The target is a metallopeptidase family protein from Clostridia.

Target sequence (residues unprefixed): MSVISIERFGDILDELAQELPGEFYDELNLGVCLEPSPKLHPQARGNDLYILGEYSCSSMGRGVVIYYGSFERLFGDLSEDGLKDEIRKTLRHEFRHHMEGRAGERGLEIEDENNLKGYLNS

Starting antibody Fv (heavy chain H:, light chain L:, each numbered sequentially): VH: EVQLQESGAELVRPGTSVKMSCKAAGYTFTKYFMGWVKQRPGHGLEWIGDINPRNGGTNYNEKFKGKATLTADTSSSTAYMQLSSLTSEDSALYYCARSKSRFIKIFAYWGQGTLVTVSA VL: DIVMTQSPASLSASVGETVTITCRASENLYQNLTWYQQKQGKSPQLLVYNRNDLAEGVPSRFSGSGSGTQFSLKINSLQPEDFGSYYCQHMYFLLYTFGTGTKLEIK

Co-folded model of the target and the binder:
Amino acid sequence: MSVISIERFGDILDELAQELPGEFYDELNLGVCLEPSPKLHPQARGNDLYILGEYSCSSMGRGVVIYYGSFERLFGDLSEDGLKDEIRKTLRHEFRHHMEGRAGERGLEIEDENNLKGYLNS
Amino acid sequence: EVQLQESGAELVRPGTSVKMSCKAAGYTFTKYFMGWVKQRPGHGLEWIGDINPRNGGTNYNEKFKGKATLTADTSSSTAYMQLSSLTSEDSALYYCARSKSRFIKIFAYWGQGTLVTVSA
Amino acid sequence: DIVMTQSPASLSASVGETVTITCRASENLYQNLTWYQQKQGKSPQLLVYNRNDLAEGVPSRFSGSGSGTQFSLKINSLQPEDFGSYYCQHMYFLLYTFGTGTKLEIK
């Protein structure tokens, strides 16, 4: 099993971050952070519900976290191109939270809650 | 080779301001956050804040809001920190530090430190 | 705020000994724990990150371990250049918290 290094992951993330319009970074004072550790969802029933990314809005400001360790655990068997597609999806999902949060919308939060309810009831 | 060269020691009076610099070399200045850290004997290390040189965005430790102001000049690849309303508690060694990578934000490269002495 | 307490605060050891320094956190840090080394009169230097990943150029006699709220830095077969101060540190979303520090002195 071949897993790309966190350094290579970071290079891919940099490429993907450059695809986003500059205004998407408005009010994102904490920027994008790549965390080496995985994050298991608190309500996971096994090693099968990892958090890939998070959008945070707190008294410190607004930021996006991408969890390298979670990708390693869930997508360790993907080709680099496949992994890049999953990183792109995750990054854009978190930025949509940012855009909705700035506009006062809750669409993605409701969708995430419904997906979790579906997991828990299966 | 990444190099962070900080400005020289400062002897200043209480109630004044001081502005120190951290000149970066050996990398693309705008790609990496620059942090600032305070060290007093017996008090260890304290994080002051960070700046993103690309867009000037800052993030401060609440303790240092109103005390420290971080800026960056991309044309000279230099980060600055200004300390205002100086007291004896501001006497310390101040480091600039660059993140390990663009997104791995731990401090991998450090300046030599700027000693600030506030004398009454 | 996260509080990070190191033990011991100071430690004397001889060249060739193996030592362990501990960092305890008031909250779960998962594996996101960093260690810095600061030699006397010098700037801090990154030693270990993500709990157990060695920074560039750090010899393999250094190792990190732990998770959650308790972490350790182990130094096998101390060398003269290993004496100095060691700080644990946590960072999440650019909120940095340093541990209280451990001074490692030559016996």

Every structure here, and every verdict on whether a swap helps, harms or preserves binding, is computed rather than measured.

## Design 1

If H:F103→L and L:L94→W are made, the binder is predicted to bind far worse than the starting sequence, which remains the working design. H:F103 lies against the target's L13, D14, A17 and V32, and L:L94 against L30. The variant cannot be placed reliably, so a shrunken anchor and an oversized tryptophan are only possible causes.

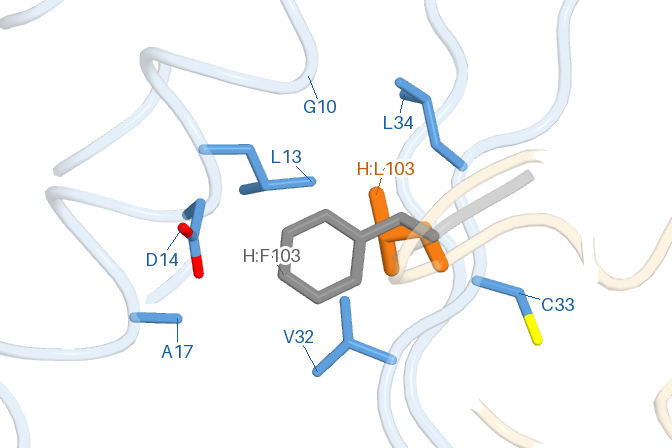
H:F103→L overlaid on the earlier pose, with the old side chain gray, the new one orange, and target residues including L13, D14 and V32 blue. Dashes in these pictures mark polar contacts in a single prediction; the text goes by what most predictions agree on, which may be fewer bonds.

## Design 2

In the presence of L:Y30→K and L:L94→I, predicted binding appears greatly diminished, and neither swap is kept. L:Y30 has no stable target contact at this stage, while L:L94 touches L30. Isoleucine's earlier branch may fit that surface poorly, but no dependable complex emerges to show it.

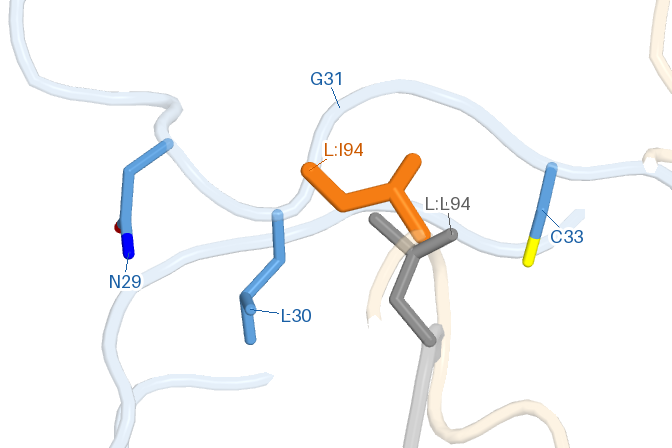
L:L94→I beside target N29, L30, G31 and C33.

## Design 3

Carrying H:R102→P and L:F93→L, the binder is expected to be far weaker than the working design, which stays. Proline removes the salt bridge to D14 and may distort CDR-H3, while leucine trims a side chain lying against L30, C33 and V65. Without a trustworthy pose, this pair alone cannot separate their effects.

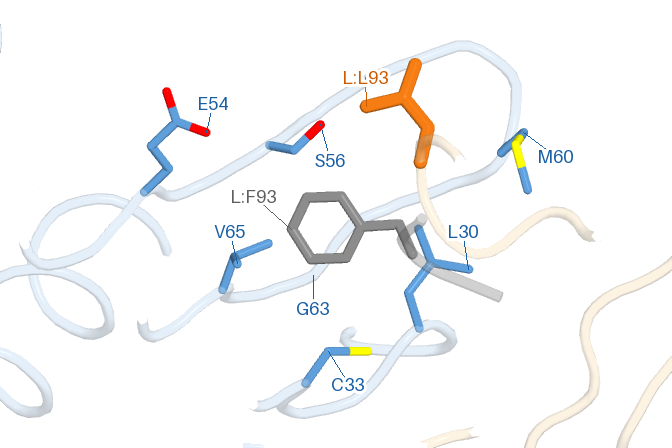
L:F93→L overlaid on the earlier pose, near target L30, C33 and V65.

## Design 4

As I read the prediction, H:F103→Y with L:Y49→F is a large loss for binding, so both are dropped. One swap adds a hydroxyl near D14, and the other removes the framework hydroxyl that hydrogen-bonds to E7. The variant's placement is uncertain, leaving the cause open.

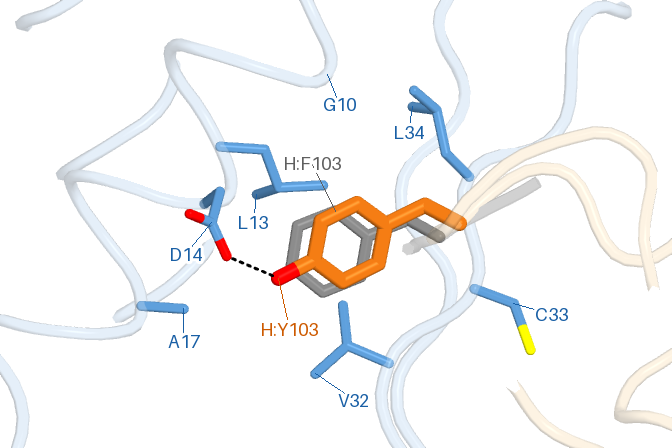
H:F103→Y among target L13, D14, V32 and L34.

## Design 5

In the H:F33→M and L:Y49→R variant, computed recognition of the target is far poorer, and the working design is unchanged. The swaps replace a ring resting on G31 and the tyrosine bonded to E7. Arginine could in principle pair with that glutamate, but no credible pose supports the idea.

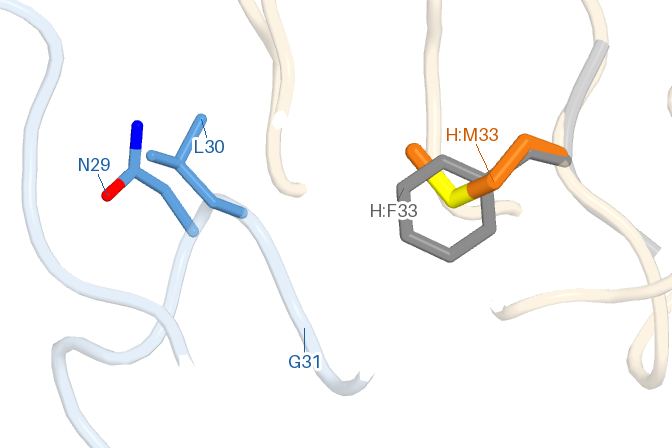
H:F33→M overlaid on the earlier pose, beside target N29, L30 and G31.

## Design 6

The modeled complex suggests that L:F93→L alone tightens binding, making this the working design. Leucine keeps L30, C33, G63 and V65 while giving up S56 and V64. Elsewhere, H:N59 trades contact with L30 for hydrogen bonds to N29, and L:Y30 reaches K39. A smaller hydrophobic side chain may let the surrounding loops settle better. This also points to proline as the likely problem in design 3.

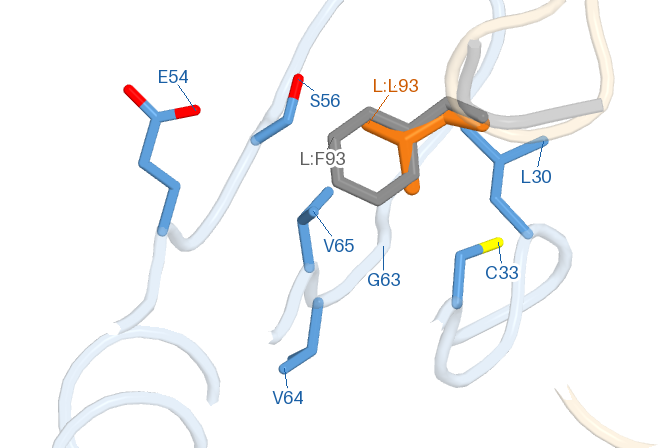
L:F93→L against target L30, C33, G63 and V65.

## Design 7

If H:F103→L and L:L95→H are made, the binder is expected to bind far worse, so neither is adopted. H:F103 nestles against L13, D14, V32 and L34, whereas L:L95 only grazes M60. No reliable pose results. Another loss with leucine at H:103 hints that the ring matters, although both cases include a second swap.

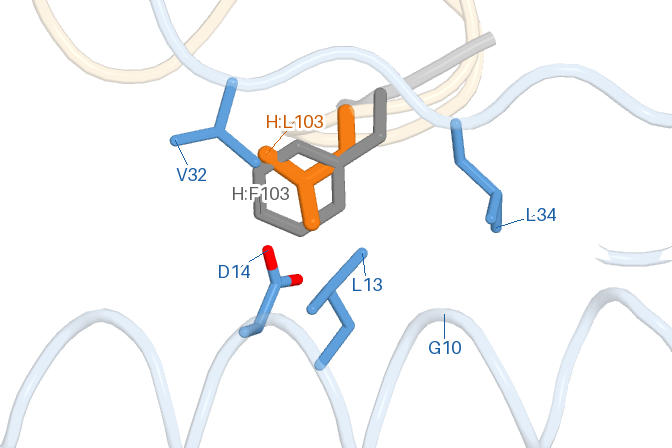
H:F103→L near target L13, D14, V32 and L34.

## Design 8

In the presence of H:F103→H, modeled binding appears diminished, and phenylalanine stays. Histidine keeps the backbone pairing with L34 and adds hydrogen bonds to D14 and the V32 backbone, but stops packing against L34. L:Y30 also loses K39, and L:Y92 loses V65. The new polar bonds apparently do not repay the loss of a larger, greasier ring on this largely hydrophobic patch.

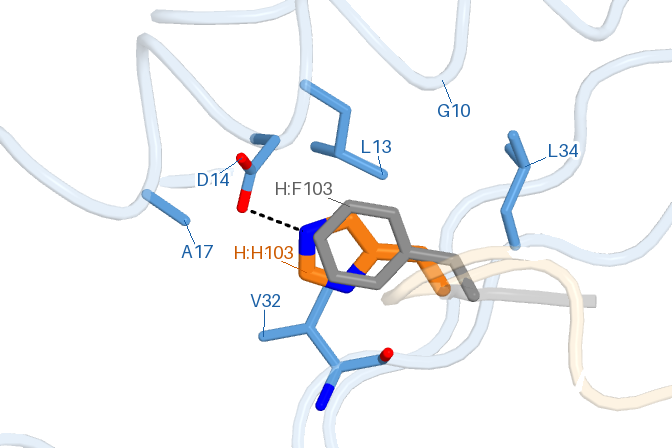
H:F103→H among target L13, D14, V32 and L34.

## Design 9

Carrying H:F103→S and L:M91→N, the binder is predicted to be much weaker, and the pair is set aside. L:M91 merely brushes E35, whereas serine would vacate most of the space that H:F103 fills. That makes the missing ring the likelier cause, though the new contacts cannot be established.

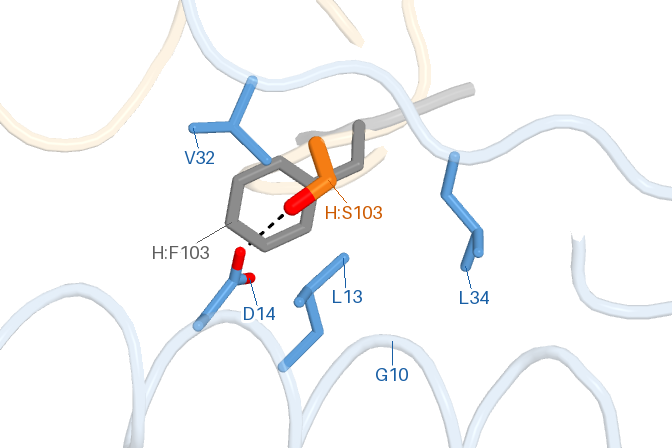
H:F103→S facing target L13, D14, V32 and L34.

## Design 10

The way I see it, L:N32→F with L:N50→T is a large predicted loss for binding, and neither goes forward. Phenylalanine cannot reproduce the side-chain hydrogen bond from L:N32 to E35, and threonine alters the contact with P36. A bulky nonpolar ring beside a carboxylate is a plausible liability, but the pose is too uncertain to check.

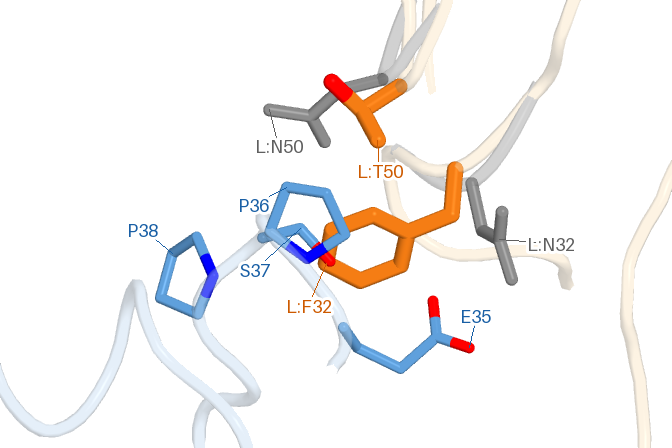
L:N32→F and L:N50→T overlaid on the earlier pose, along target E35, P36, S37 and P38.

## Design 11

In the H:R102→K and L:L93→I variant, predicted recognition is poorer than in the working design, which stands. Lysine preserves the salt bridge to D14. Isoleucine keeps V65 and bonds to E35 through its backbone, but leaves L30, C33 and G63. The N29 and K39 contacts gained in design 6 disappear too. Leucine's shape seems to suit this patch better, though lysine may share the blame.

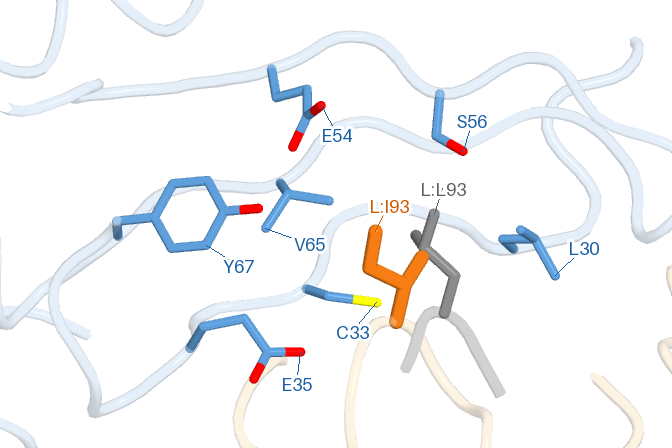
L:L93→I near target L30, C33, E35 and V65.

## Design 12

Modeling suggests that H:N59→H with L:N50→D greatly loosens binding, so both are discarded. Histidine may disrupt the hydrogen bonds from H:N59 to N29, and aspartate brings a negative charge beside P36, close to acidic E35. With no convincing placement of the variant, both explanations are conjecture.

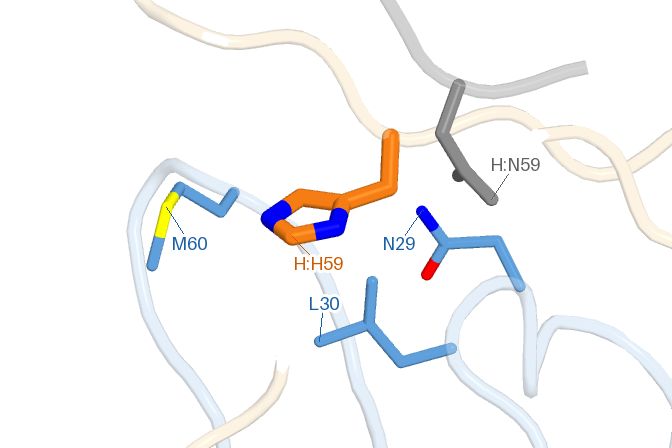
H:N59→H beside target N29, L30 and M60.

## Design 13

If L:N50→R and L:L95→I are made, the binder is predicted to bind worse, and the working design holds. Arginine retains P36 and reaches Y68, while isoleucine sits more firmly on M60. However, H:N59 loses its bonds to N29, and L:Y30 leaves K39. As in design 11, local gains may come at the price of contacts elsewhere.

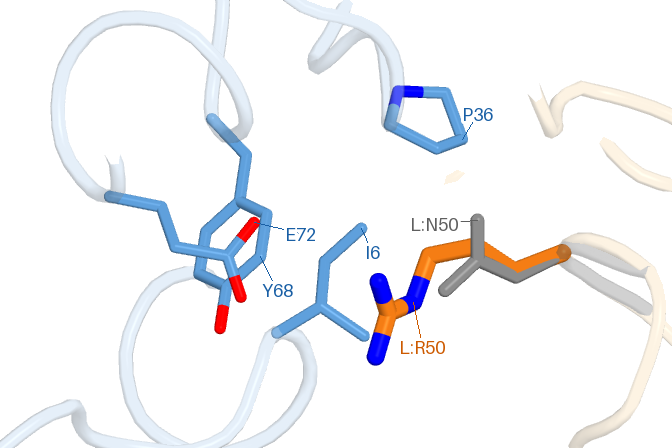
L:N50→R near target P36, Y68 and E72, with the old binder overlaid on the new pose.

## Design 14

In the presence of H:F33→E and L:N32→S, computed binding appears enhanced, and both enter the working design. Serine keeps the hydrogen bond to E35. Nearby, L:Q31 gains P38 and L:N50 bonds to the S37 backbone, although H:K105 loses its bond to the V32 backbone. A shorter polar side chain may let the light chain approach this target loop. Neither residue at H:33 contacts the target consistently, so contacts cannot explain any share it has in the gain.

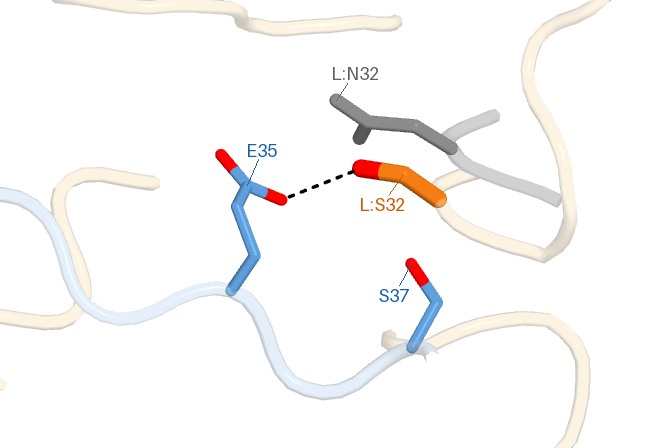
L:N32→S beside target E35 and S37.

## Design 15

Carrying H:F103→Y and L:M91→H, the binder is predicted to be stronger, and it becomes the working design. Tyrosine preserves phenylalanine's packing and adds a hydrogen bond to D14, while histidine turns a glancing contact with E35 into a hydrogen bond. L:Y92 gains E54 and S56, and L:L93 gains V64, though H:K100 loses its salt bridge to E7.

Each swap gives a target carboxylate a polar partner, and neither can take sole credit. Tyrosine is evidently tolerated here, so the loss in design 4 may reflect L:Y49→F or the earlier sequence context.

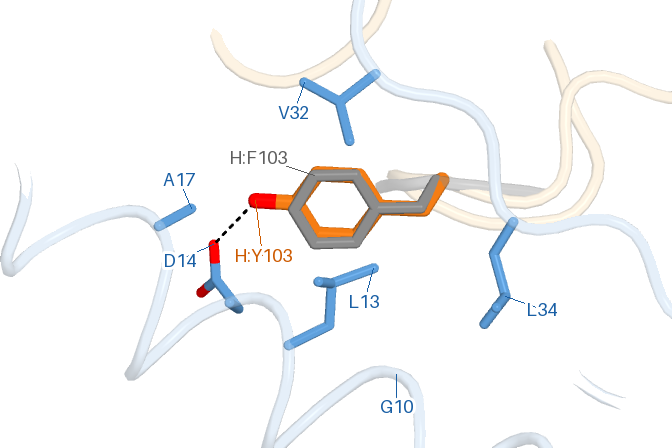
H:F103→Y against target L13, D14, V32 and L34.

## Design 16

As I read the prediction, H:Y103→H with L:Q31→L is a large loss for binding, and neither is retained. Histidine again bonds to D14 and the V32 backbone while giving up packing against L34. L:L31 exchanges the P38 contact for a backbone bond to S37, as L:N50 loses S37 and L:Y30 loses K39. A restored bond from L:Y49 to E7 does not rescue it. Design 8 implicates histidine, and the disturbed loop contacts may add to the damage.

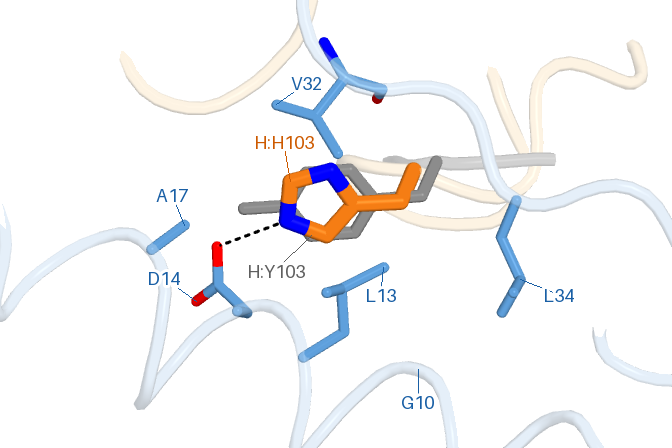
H:Y103→H among target L13, D14, V32 and L34.

## What the target wants

Design 15 is the overall best and is predicted to bind far better than the start. It carries H:F33→E, H:F103→Y, L:N32→S, L:M91→H and L:F93→L.

Final sequence: VH: EVQLQESGAELVRPGTSVKMSCKAAGYTFTKYEMGWVKQRPGHGLEWIGDINPRNGGTNYNEKFKGKATLTADTSSSTAYMQLSSLTSEDSALYYCARSKSRYIKIFAYWGQGTLVTVSA VL: DIVMTQSPASLSASVGETVTITCRASENLYQSLTWYQQKQGKSPQLLVYNRNDLAEGVPSRFSGSGSGTQFSLKINSLQPEDFGSYYCQHHYLLLYTFGTGTKLEIK

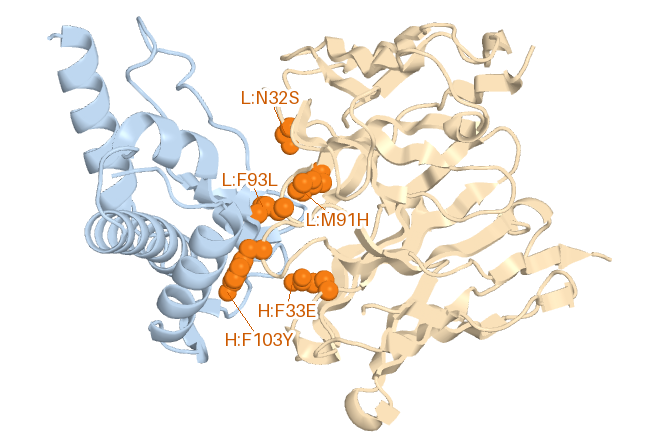
The whole final complex, with the target pale blue, the binder pale orange, and side chains that differ from the start as orange spheres.

The predictions favor a six-membered aromatic ring at H:103, covering L13, V32 and L34 while its backbone pairs with L34. Tyrosine also engages D14, alongside the positive charge of H:R102. Neighboring H:I104 and H:K105 extend the packing to I6 and C33. In CDR-L3, the favored design has leucines at L:93, L:94 and L:95 around L30, with L:L93 and L:Y92 both reaching V65.

Around these hydrophobic contacts, the predictions favor compact polar side chains: L:S32 and L:H91 for E35, L:N50 for the S37 backbone, and H:N59 for N29. The contact between L:Y30 and K39 is worth watching, since it vanishes in every losing variant that can be placed.

They argue against histidine at H:103 and prefer leucine to phenylalanine at L:93. On the weaker evidence of paired swaps, they also disfavor leucine or serine at H:103, proline at H:102, a bulky ring at L:32, isoleucine in place of the CDR-L3 leucines, and replacing L:Y49 or L:N50. Added hydrogen bonds appear to pay best when the existing packing survives.